Scientist: The target is a cysteine proteinase inhibitor from Lamiales: MAATTPSGGINPIEGFENSLEIECLARFAVDEYNKKQNALVLEFKKVLDAKQQLVAGFMYYLTLEVFDRVEKKKKECETKVWVKPDNSKELQEFKFFGDA

The starting antibody Fv, with heavy (HC) and light (LC) chains each numbered sequentially, is: VH: QVQLQQSGAELVKPGASVKISCKASGYDFTQYLMNWVKQRPGKGLEWIGQIAPGIGYTNYNGKFKGKATLTADKSSSTAYMQFSSLTSEDSAVYFCARATQLLSRAFDYWGQGTTLTVSS VL: DIQMTQTTSSLSASLGDRVSISCRASQDIDMNLNWYQQKPDGTVKLLIHYATSLQSGVPSRFSGSGFGTDYSLTITNLEQEDIATYFCQQAKSATLTFGAGTKLEIK

Predicted starting complex, target first:
């Protein structure tokens, strides 16, 4: 999509650990993953890292700690969330460490 | 150290065009949305639009579509707002403001304002 | 467009007071609300973002609260430098809109 052409580079988000806004995005990503699975597979636990990139809107790159309720274990995942110019959100990518 | 320095006051006639500049320093210009806000005397604030400076992508308040044109020059770290077909309703103070990189898009740094007077 | 209403246009208070400024959205804005201070010389400063998050460098006597459509900015221990007009602004929709402002005066 032409709208995801970056304006600048990917940069760390300072203070992500205490940001309610970053937590909102992380929970969105987990909720969207669960919707695609038609089940409550993952529980959000915390944000491990956050980066952003200006596009048409914002592209967020989040590293999350989650609990997998099916496998009964803690996992780390990388997610990519696009906040569009109209402020709607779209999960672009969701992948688990160890699977890459 | 983030600063947004706007061009000086403008006195223009109805029907003319004007271009107001906003020079950014102290941060990477291409990493943040630049916004423009109108304030008429004794009135509130109206958001005009925003630009992603590195790619030129713009989003306008529908009220200002066709009236305002936002552009940016990466090499000089300067954002521009051009008005055409000016009327007395366009007389106001105009601010540029940088939005944060967070969901709320709050304007964390503002320029000093540029007064535009449209007078016969 | 989401309309933002600040019903109190002007507020008078004494040094040391606690004041609250209200802001109502025409629809649920889900904490996407920011507060700004405009000093008499025209300079504008961000105070609160995302309804409750204090901007870096802003004194802790400022706080934000609310949810849904109803939000408030609270200033405790009012100081002379707090003479200003306070604006709320929503960022829920693509078109950003501001409240009309509340002018705070110290008597």
């Amino acid at each position: 999509m032409a709208a995801t052409t970056p304006s600048g580079g990917i940069n760390p988000i300072e203070g992500f650990e205490n940001s309610l806004e970053i937590e909102c995005l992380a929970r969105f990503a987990v909720d969207e993953y669960n919707k695609k699975q038609n089940a409550l597979v993952l529980e959000f636990k915390k944000v491990l890292d956050a980066k952003q990139q200006l596009v048409a809107g914002f592209m967020y790159y989040l590293t999350l700690e989650v609990f997998d309720r099916v496998e009964k274990k803690k996992k780390e995942c990388e997610t990519k969330v696009w906040v569009k110019p109209d402020n709607s959100k779209e999960l672009q990518e969701f992948k688990f460490f160890g699977d890459a | 150290q983030v600063q947004l320095q706007q061009s000086g006051a403008e006195l223009v006639k109805p029907g003319a065009s004007v271009k107001i500049s906003c020079k950014a320093s102290g941060y990477d210009f291409t990493q943040y949305l630049m916004n423009w806000v109108k304030q008429r005397p004794g009135k509130g604030l109206e958001w005009i639009g925003q630009i992603a400076p590195g790619i030129g992508y713009t989003n306008y308040n529908g009220k200002f579509k066709g009236k305002a044109t936002l552009t940016a020059d990466k090499s000089s770290s300067t954002a521009y707002m051009q008005f055409s077909s000016l009327t007395s309703e366009d007389s106001a103070v105009y601010f540029c403001a940088r939005a944060t990189q967070l969901l709320s898009r709050a304007f964390d740094y503002w320029g000093q304002g540029t007064t535009l007077t449209v007078s016969s | 467009d989401i309309q933002m209403t600040q019903t109190t246009s002007s507020l008078s208070a004494s040094l040391g007071d606690r004041v609250s400024i209200s802001c109502r959205a025409s629809q649920d804005i889900d904490m996407n609300l920011n507060w700004y201070q405009q000093k008499p010389d025209g300079t504008v400063k961000l105070l609160i973002h995302y309804a409750t998050s204090l901007q870096s460098g802003v004194p802790s006597r400022f706080s934000g609260s609310g949810f849904g459509t109803d939000y408030s900015l609270t200033i405790t221990n009012l100081e002379q430098e707090d003479i200003a007009t306070y604006f709320c602004q929503q960022a829920k929709s693509a078109t950003l809109t501001f409240g009309a402002g509340t002018k705070l005066e110290i008597k």

Colleague: Every structure and outcome here is computed rather than measured.

Scientist: In the first round, does HC G54N+I55T leave the target bound more firmly?

Colleague: No, far less firmly, by prediction. In CDR-H2, Gly54's backbone hydrogen bond to target Ser7 gives way to Asn contacts with Gly8 and Leu54. Thr55 reaches only target Pro6, whereas Ile covered Thr5, Ser7 and Val55.

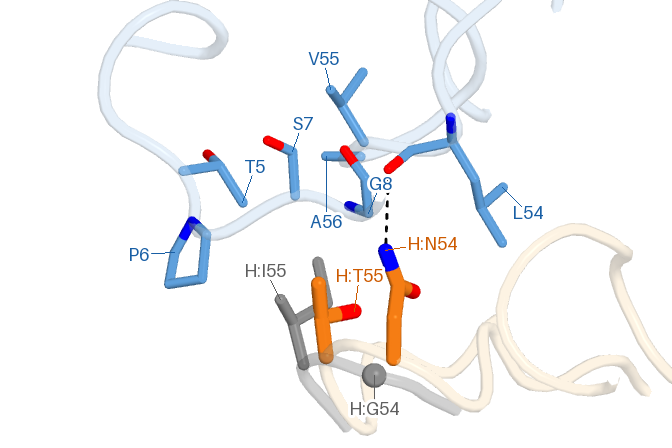
HC G54N+I55T near target Ser7 and Val55, with old side chains gray, new ones orange and target residues blue. These views use one predicted model apiece and draw its polar contacts as dashes; some don't hold up in repeat predictions, and the text doesn't count them.

Scientist: Does HC A52I + LC N32S push affinity up or down?

Colleague: Sharply down, in the model. Ile52 keeps alanine's contact with target Leu54 and adds Ala56, but HC Tyr57 loses Ala56, suggesting crowding. LC Ser32 gives up a faint contact with target Asn87.

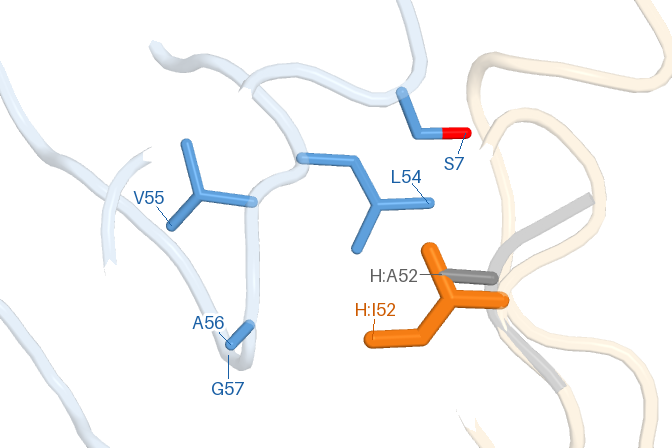
HC A52I beside target Leu54 and Ala56.

Scientist: How does HC G54D fare?

Colleague: Much worse, as computed. Asp only grazes target Ser7 and Gly8, and the backbone hydrogen bond disappears. Both replacements lose that bond, so this turn may need glycine's small size and flexibility.

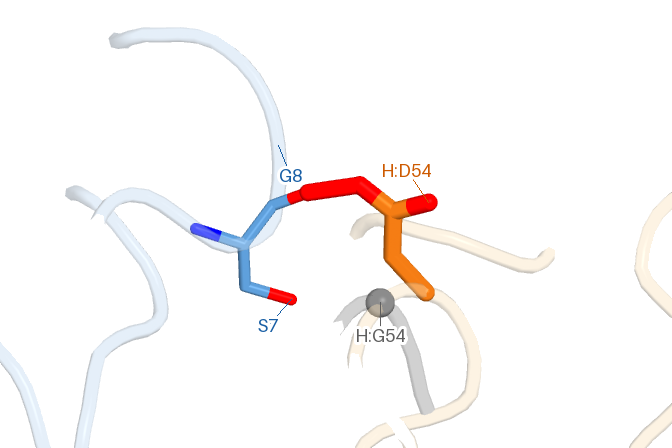
HC G54D beside target Ser7 and Gly8.

Scientist: Which way does binding move with HC I55L?

Colleague: Downward, in the prediction. Leu keeps target Val55 but loses Thr5 and Ser7. It is equally hydrophobic, so isoleucine's branching probably fits better.

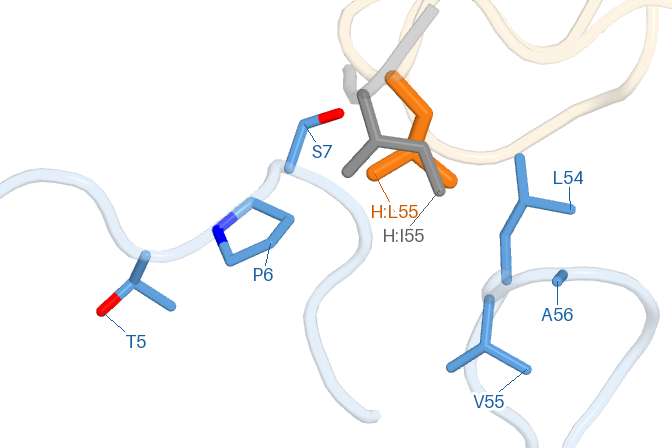
HC I55L near target Thr5, Ser7 and Val55.

Scientist: Will HC L33E+I55G bind worse?

Colleague: Yes, far worse is the expectation. Glu33 in CDR-H1 still meets target Leu54 and Phe58, but puts a charge against hydrophobic groups. Gly55 loses isoleucine's packing, and new CDR-H2 hydrogen bonds to target Thr5 and Ser7 apparently cannot compensate.

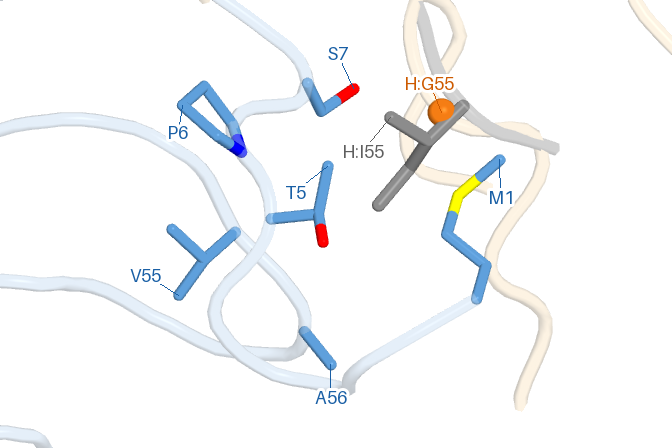
HC I55G near target Thr5, Ser7 and Val55.

Scientist: Does HC Q101S+R105Y tighten the hold?

Colleague: No, the predicted hold is far weaker, with no reliable placement. In CDR-H3, Gln101 hydrogen-bonded to target Gln52 and Tyr60, while Arg105 lay against Phe58. Either substitution could be responsible.

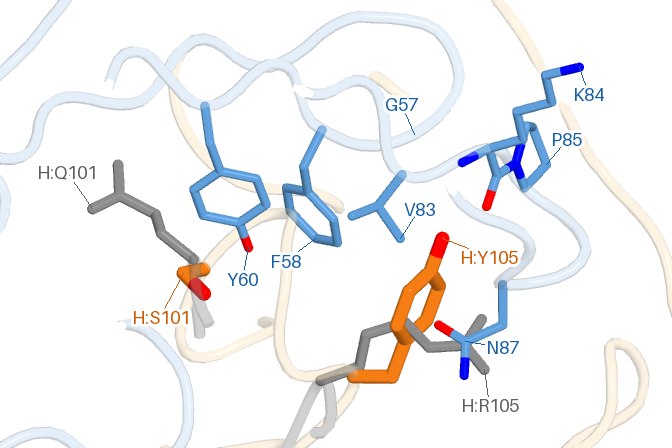
HC Q101S+R105Y overlaid on the earlier pose, near target Phe58 and Tyr60.

Scientist: Does LC Y50D+K92R raise or lower affinity?

Colleague: It lowers predicted affinity greatly, leaving the pose uncertain. Tyr50 rested on the target's helix at Leu20 and Glu21, and Lys92's backbone bonded to Asn87. Asp might repel Glu21, though its effect isn't isolated.

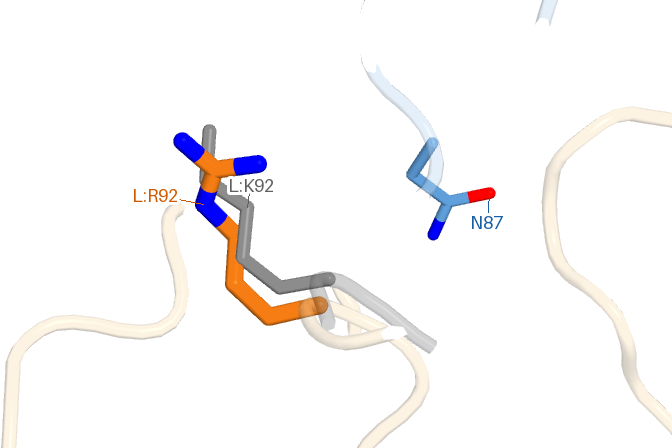
LC K92R beside target Asn87.

Scientist: How does HC Y32K+L33S compare with the current lead, still the starting design?

Colleague: It fares far worse in the model. Position 32 only brushes target Leu54 either way. Ser33 keeps Leu54 but loses Phe58, and HC Leu102 loses target Ile22, so thinner hydrophobic packing is a plausible cause.

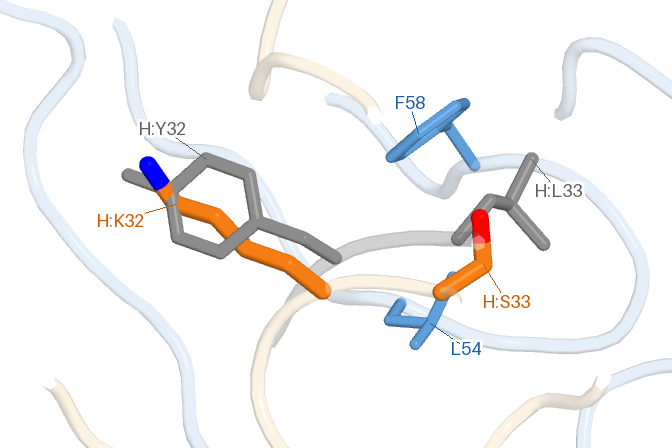
HC Y32K+L33S near target Leu54 and Phe58.

Scientist: Where does HC Q31Y+L103P take binding?

Colleague: Upward, by prediction, making this the current lead. In CDR-H1, Gln31 touched target Gly8 and hydrogen-bonded to Asn11; Tyr lies against Gly9 and Asn11. In CDR-H3, Pro103 keeps target Glu21 and Val83 and trades Cys24 and Lys89 for Leu25 and Tyr60. Hydrogen bonds to Glu21 from Leu103's backbone and LC His49 vanish. Better packing or a stiffer loop may outweigh that, but neither substitution can be credited alone.

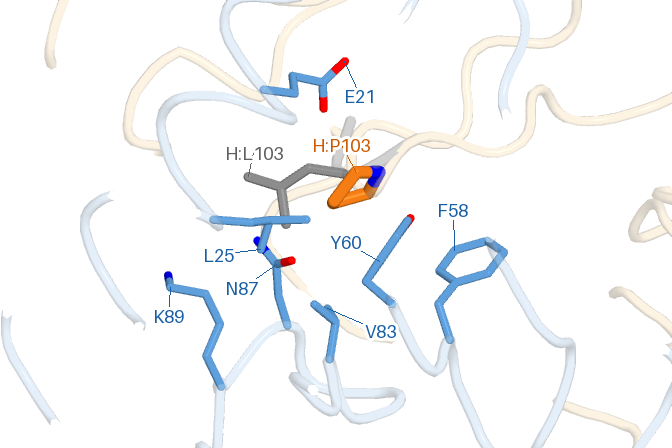
HC L103P among target Glu21, Leu25, Tyr60 and Val83.

Scientist: Will adding HC Q101K weaken binding?

Colleague: No, predicted binding improves, and Lys is carried forward. Like Gln in the preceding lead, it hydrogen-bonds to target Asn11, the Pro12 backbone and, through its own backbone, Tyr60. It keeps Gln52 but drops Ile13, so contacts don't explain the gain. Positive charge may suit the nearby target Glu14.

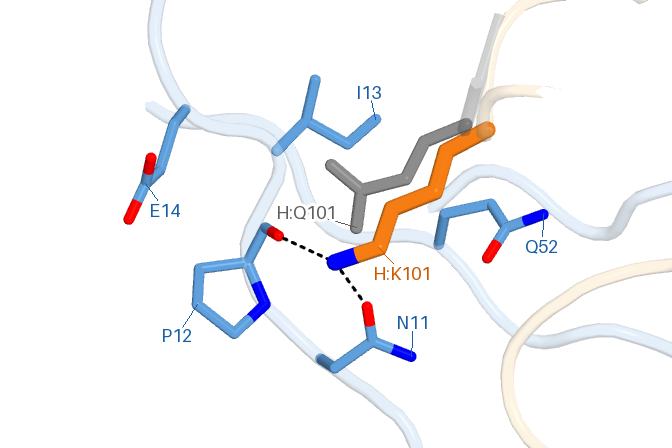
HC Q101K near target Asn11, Pro12, Glu14 and Gln52.

Scientist: Is the target held more firmly with HC A52L+L102R?

Colleague: No, much less firmly as modelled, and no dependable pose emerges. Ala52 sat against target Leu54, and Leu102 against Glu21 and Ile22. Added bulk at the first site or charge at the second could interfere.

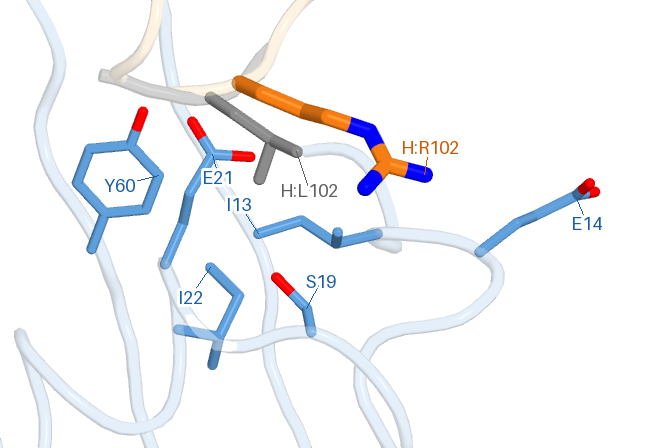
HC L102R near target Glu21 and Ile22.

Scientist: Does affinity rise or fall with HC A52V+Y57H?

Colleague: Computed affinity falls steeply. Val52 still meets target Leu54, while His57 keeps Ala56 but loses tyrosine's contact with Pro85. Every enlargement of Ala52 so far accompanies a large loss, hinting at limited room, although each comes with another substitution.

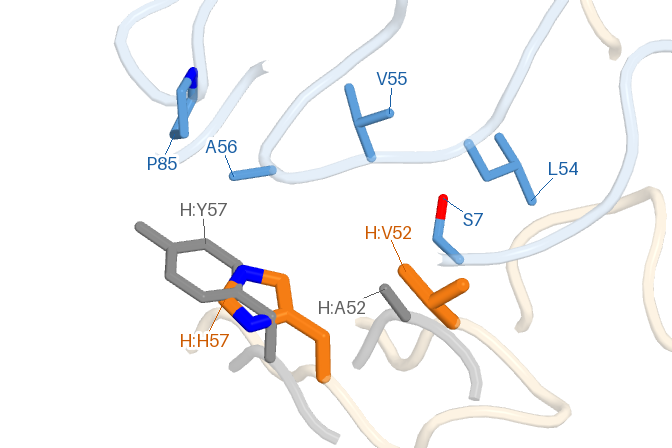
HC A52V+Y57H near target Leu54, Ala56 and Pro85.

Scientist: How does LC K92T fare?

Colleague: Far worse in the prediction, which cannot place the antibody confidently. Lys92 in CDR-L3 bonded to target Asn87 through its backbone, which Thr could also offer, so contacts leave this unexplained.

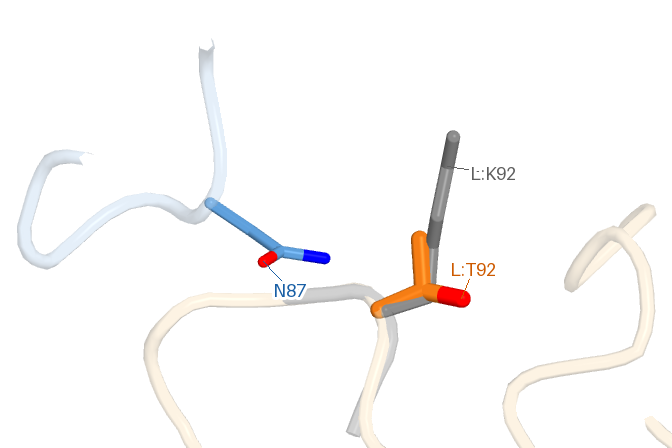
LC K92T overlaid on the earlier pose, beside target Asn87.

Scientist: Which direction does binding take with HC P53K + LC A91L?

Colleague: Far downward, as computed, with no trustworthy pose. Pro53 only skimmed target Ser7 and Leu54, and Ala91's backbone bonded to Asn87. Both may matter chiefly for loop shape.

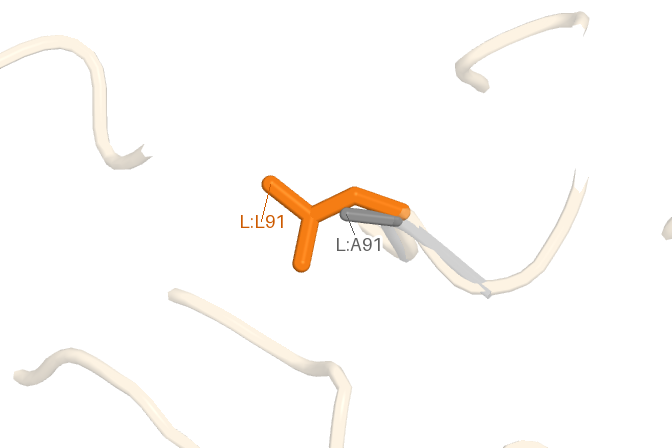
LC A91L overlaid on the earlier pose, with no target residue close enough to draw.

Scientist: Is HC L33F + LC N32L going to bind worse?

Colleague: No, it is predicted to bind better and becomes the current lead. Phe33 keeps target Leu54 and Phe58 and adds Gly57, as might suit a broad ring on a hydrophobic patch. LC Leu32 packs against target Asn87, which Asn only grazed. HC Tyr31 gains a backbone bond to target Gln52, while LC Lys92 loses its bond to Asn87. The two substitutions' contributions can't be separated.

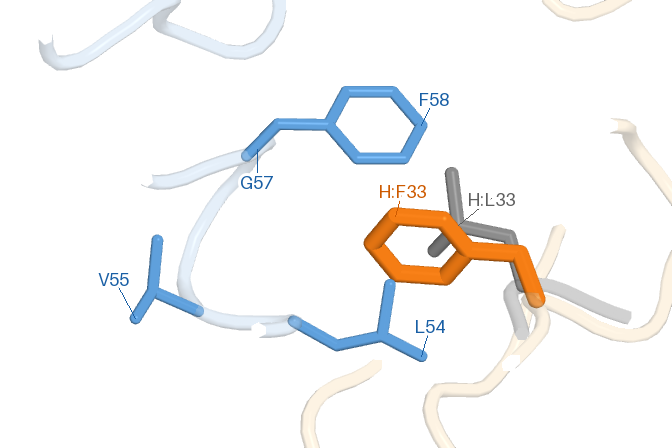
HC L33F against target Leu54, Gly57 and Phe58.

Scientist: Does HC T100W+L102K give a firmer grip?

Colleague: No, the modelled grip is much weaker. Thr100 scarcely reached target Phe58, and Trp adds only a glancing contact with Glu21. Lys102 keeps Glu21 but loses Ile22. As with Arg earlier, charge may be a poor exchange for leucine's packing, even beside a glutamate.

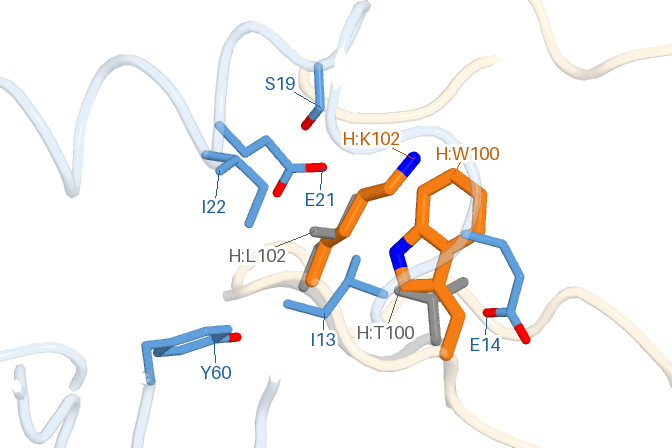
HC T100W+L102K near target Glu21 and Ile22.

Scientist: Does HC K101G + LC L32Q move affinity up or down?

Colleague: Down, by prediction. Gly101 keeps only the backbone bond to target Tyr60, losing Asn11, Pro12, Ile13 and Gln52. LC Gln32 replaces packing on target Asn87 with a hydrogen bond. Losing lysine's reach probably matters, though it isn't isolated here.

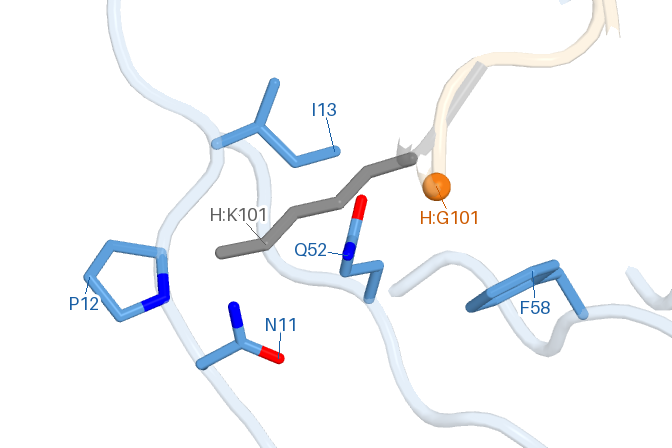
HC K101G near target Asn11, Pro12, Ile13 and Gln52.

Scientist: How does HC F33T+Y57M compare with the current lead?

Colleague: It fares worse in the model. Thr33 keeps target Leu54 but loses Gly57 and Phe58. Met57 holds target Ala56, as Tyr did, and adds Val55. As with Ser33, a small polar residue seems to leave the hydrophobic patch poorly covered.

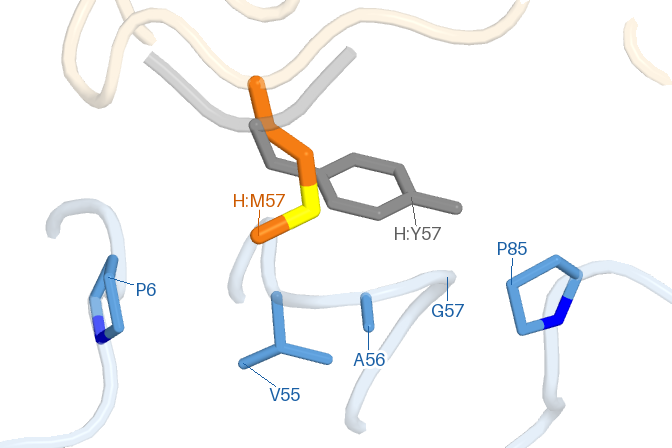
HC Y57M near target Val55 and Ala56.

Scientist: Which design is best overall?

Colleague: The one carrying HC Q31Y+L33F+Q101K+L103P and LC N32L, predicted to bind far better than the start, with a confidently modelled interface: VH: QVQLQQSGAELVKPGASVKISCKASGYDFTYYFMNWVKQRPGKGLEWIGQIAPGIGYTNYNGKFKGKATLTADKSSSTAYMQFSSLTSEDSAVYFCARATKLPSRAFDYWGQGTTLTVSS VL: DIQMTQTTSSLSASLGDRVSISCRASQDIDMLLNWYQQKPDGTVKLLIHYATSLQSGVPSRFSGSGFGTDYSLTITNLEQEDIATYFCQQAKSATLTFGAGTKLEIK

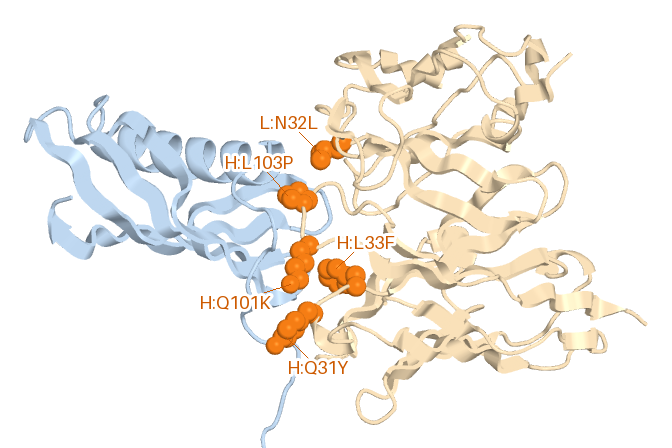
The final complex, with the target pale blue, the binder pale orange and side chains that differ from the start as orange spheres.

Scientist: What does this target want from a binder?

Colleague: The predictions favor hydrophobic cover on two surfaces. Target Leu54 and Phe58 take an aromatic at HC 33, with small Ala52 and branched Ile55 alongside. The target's helix takes HC Leu102 and Pro103 and LC Tyr50, while HC Ser104 hydrogen-bonds to Glu21.

At the edges, they favor a long hydrogen-bond donor, Lys, at HC 101 toward target Asn11 and Pro12. HC Tyr31 near Asn11 and LC Leu32 against Asn87 also feature, though their support, like that for Phe33 and Pro103, comes from paired substitutions.

On single substitutions, the predictions favor keeping HC Gly54, HC Ile55 and LC Lys92. Less certainly, they argue against bulk at HC 52, small polar or acidic residues at HC 33, and positive charge at HC 102.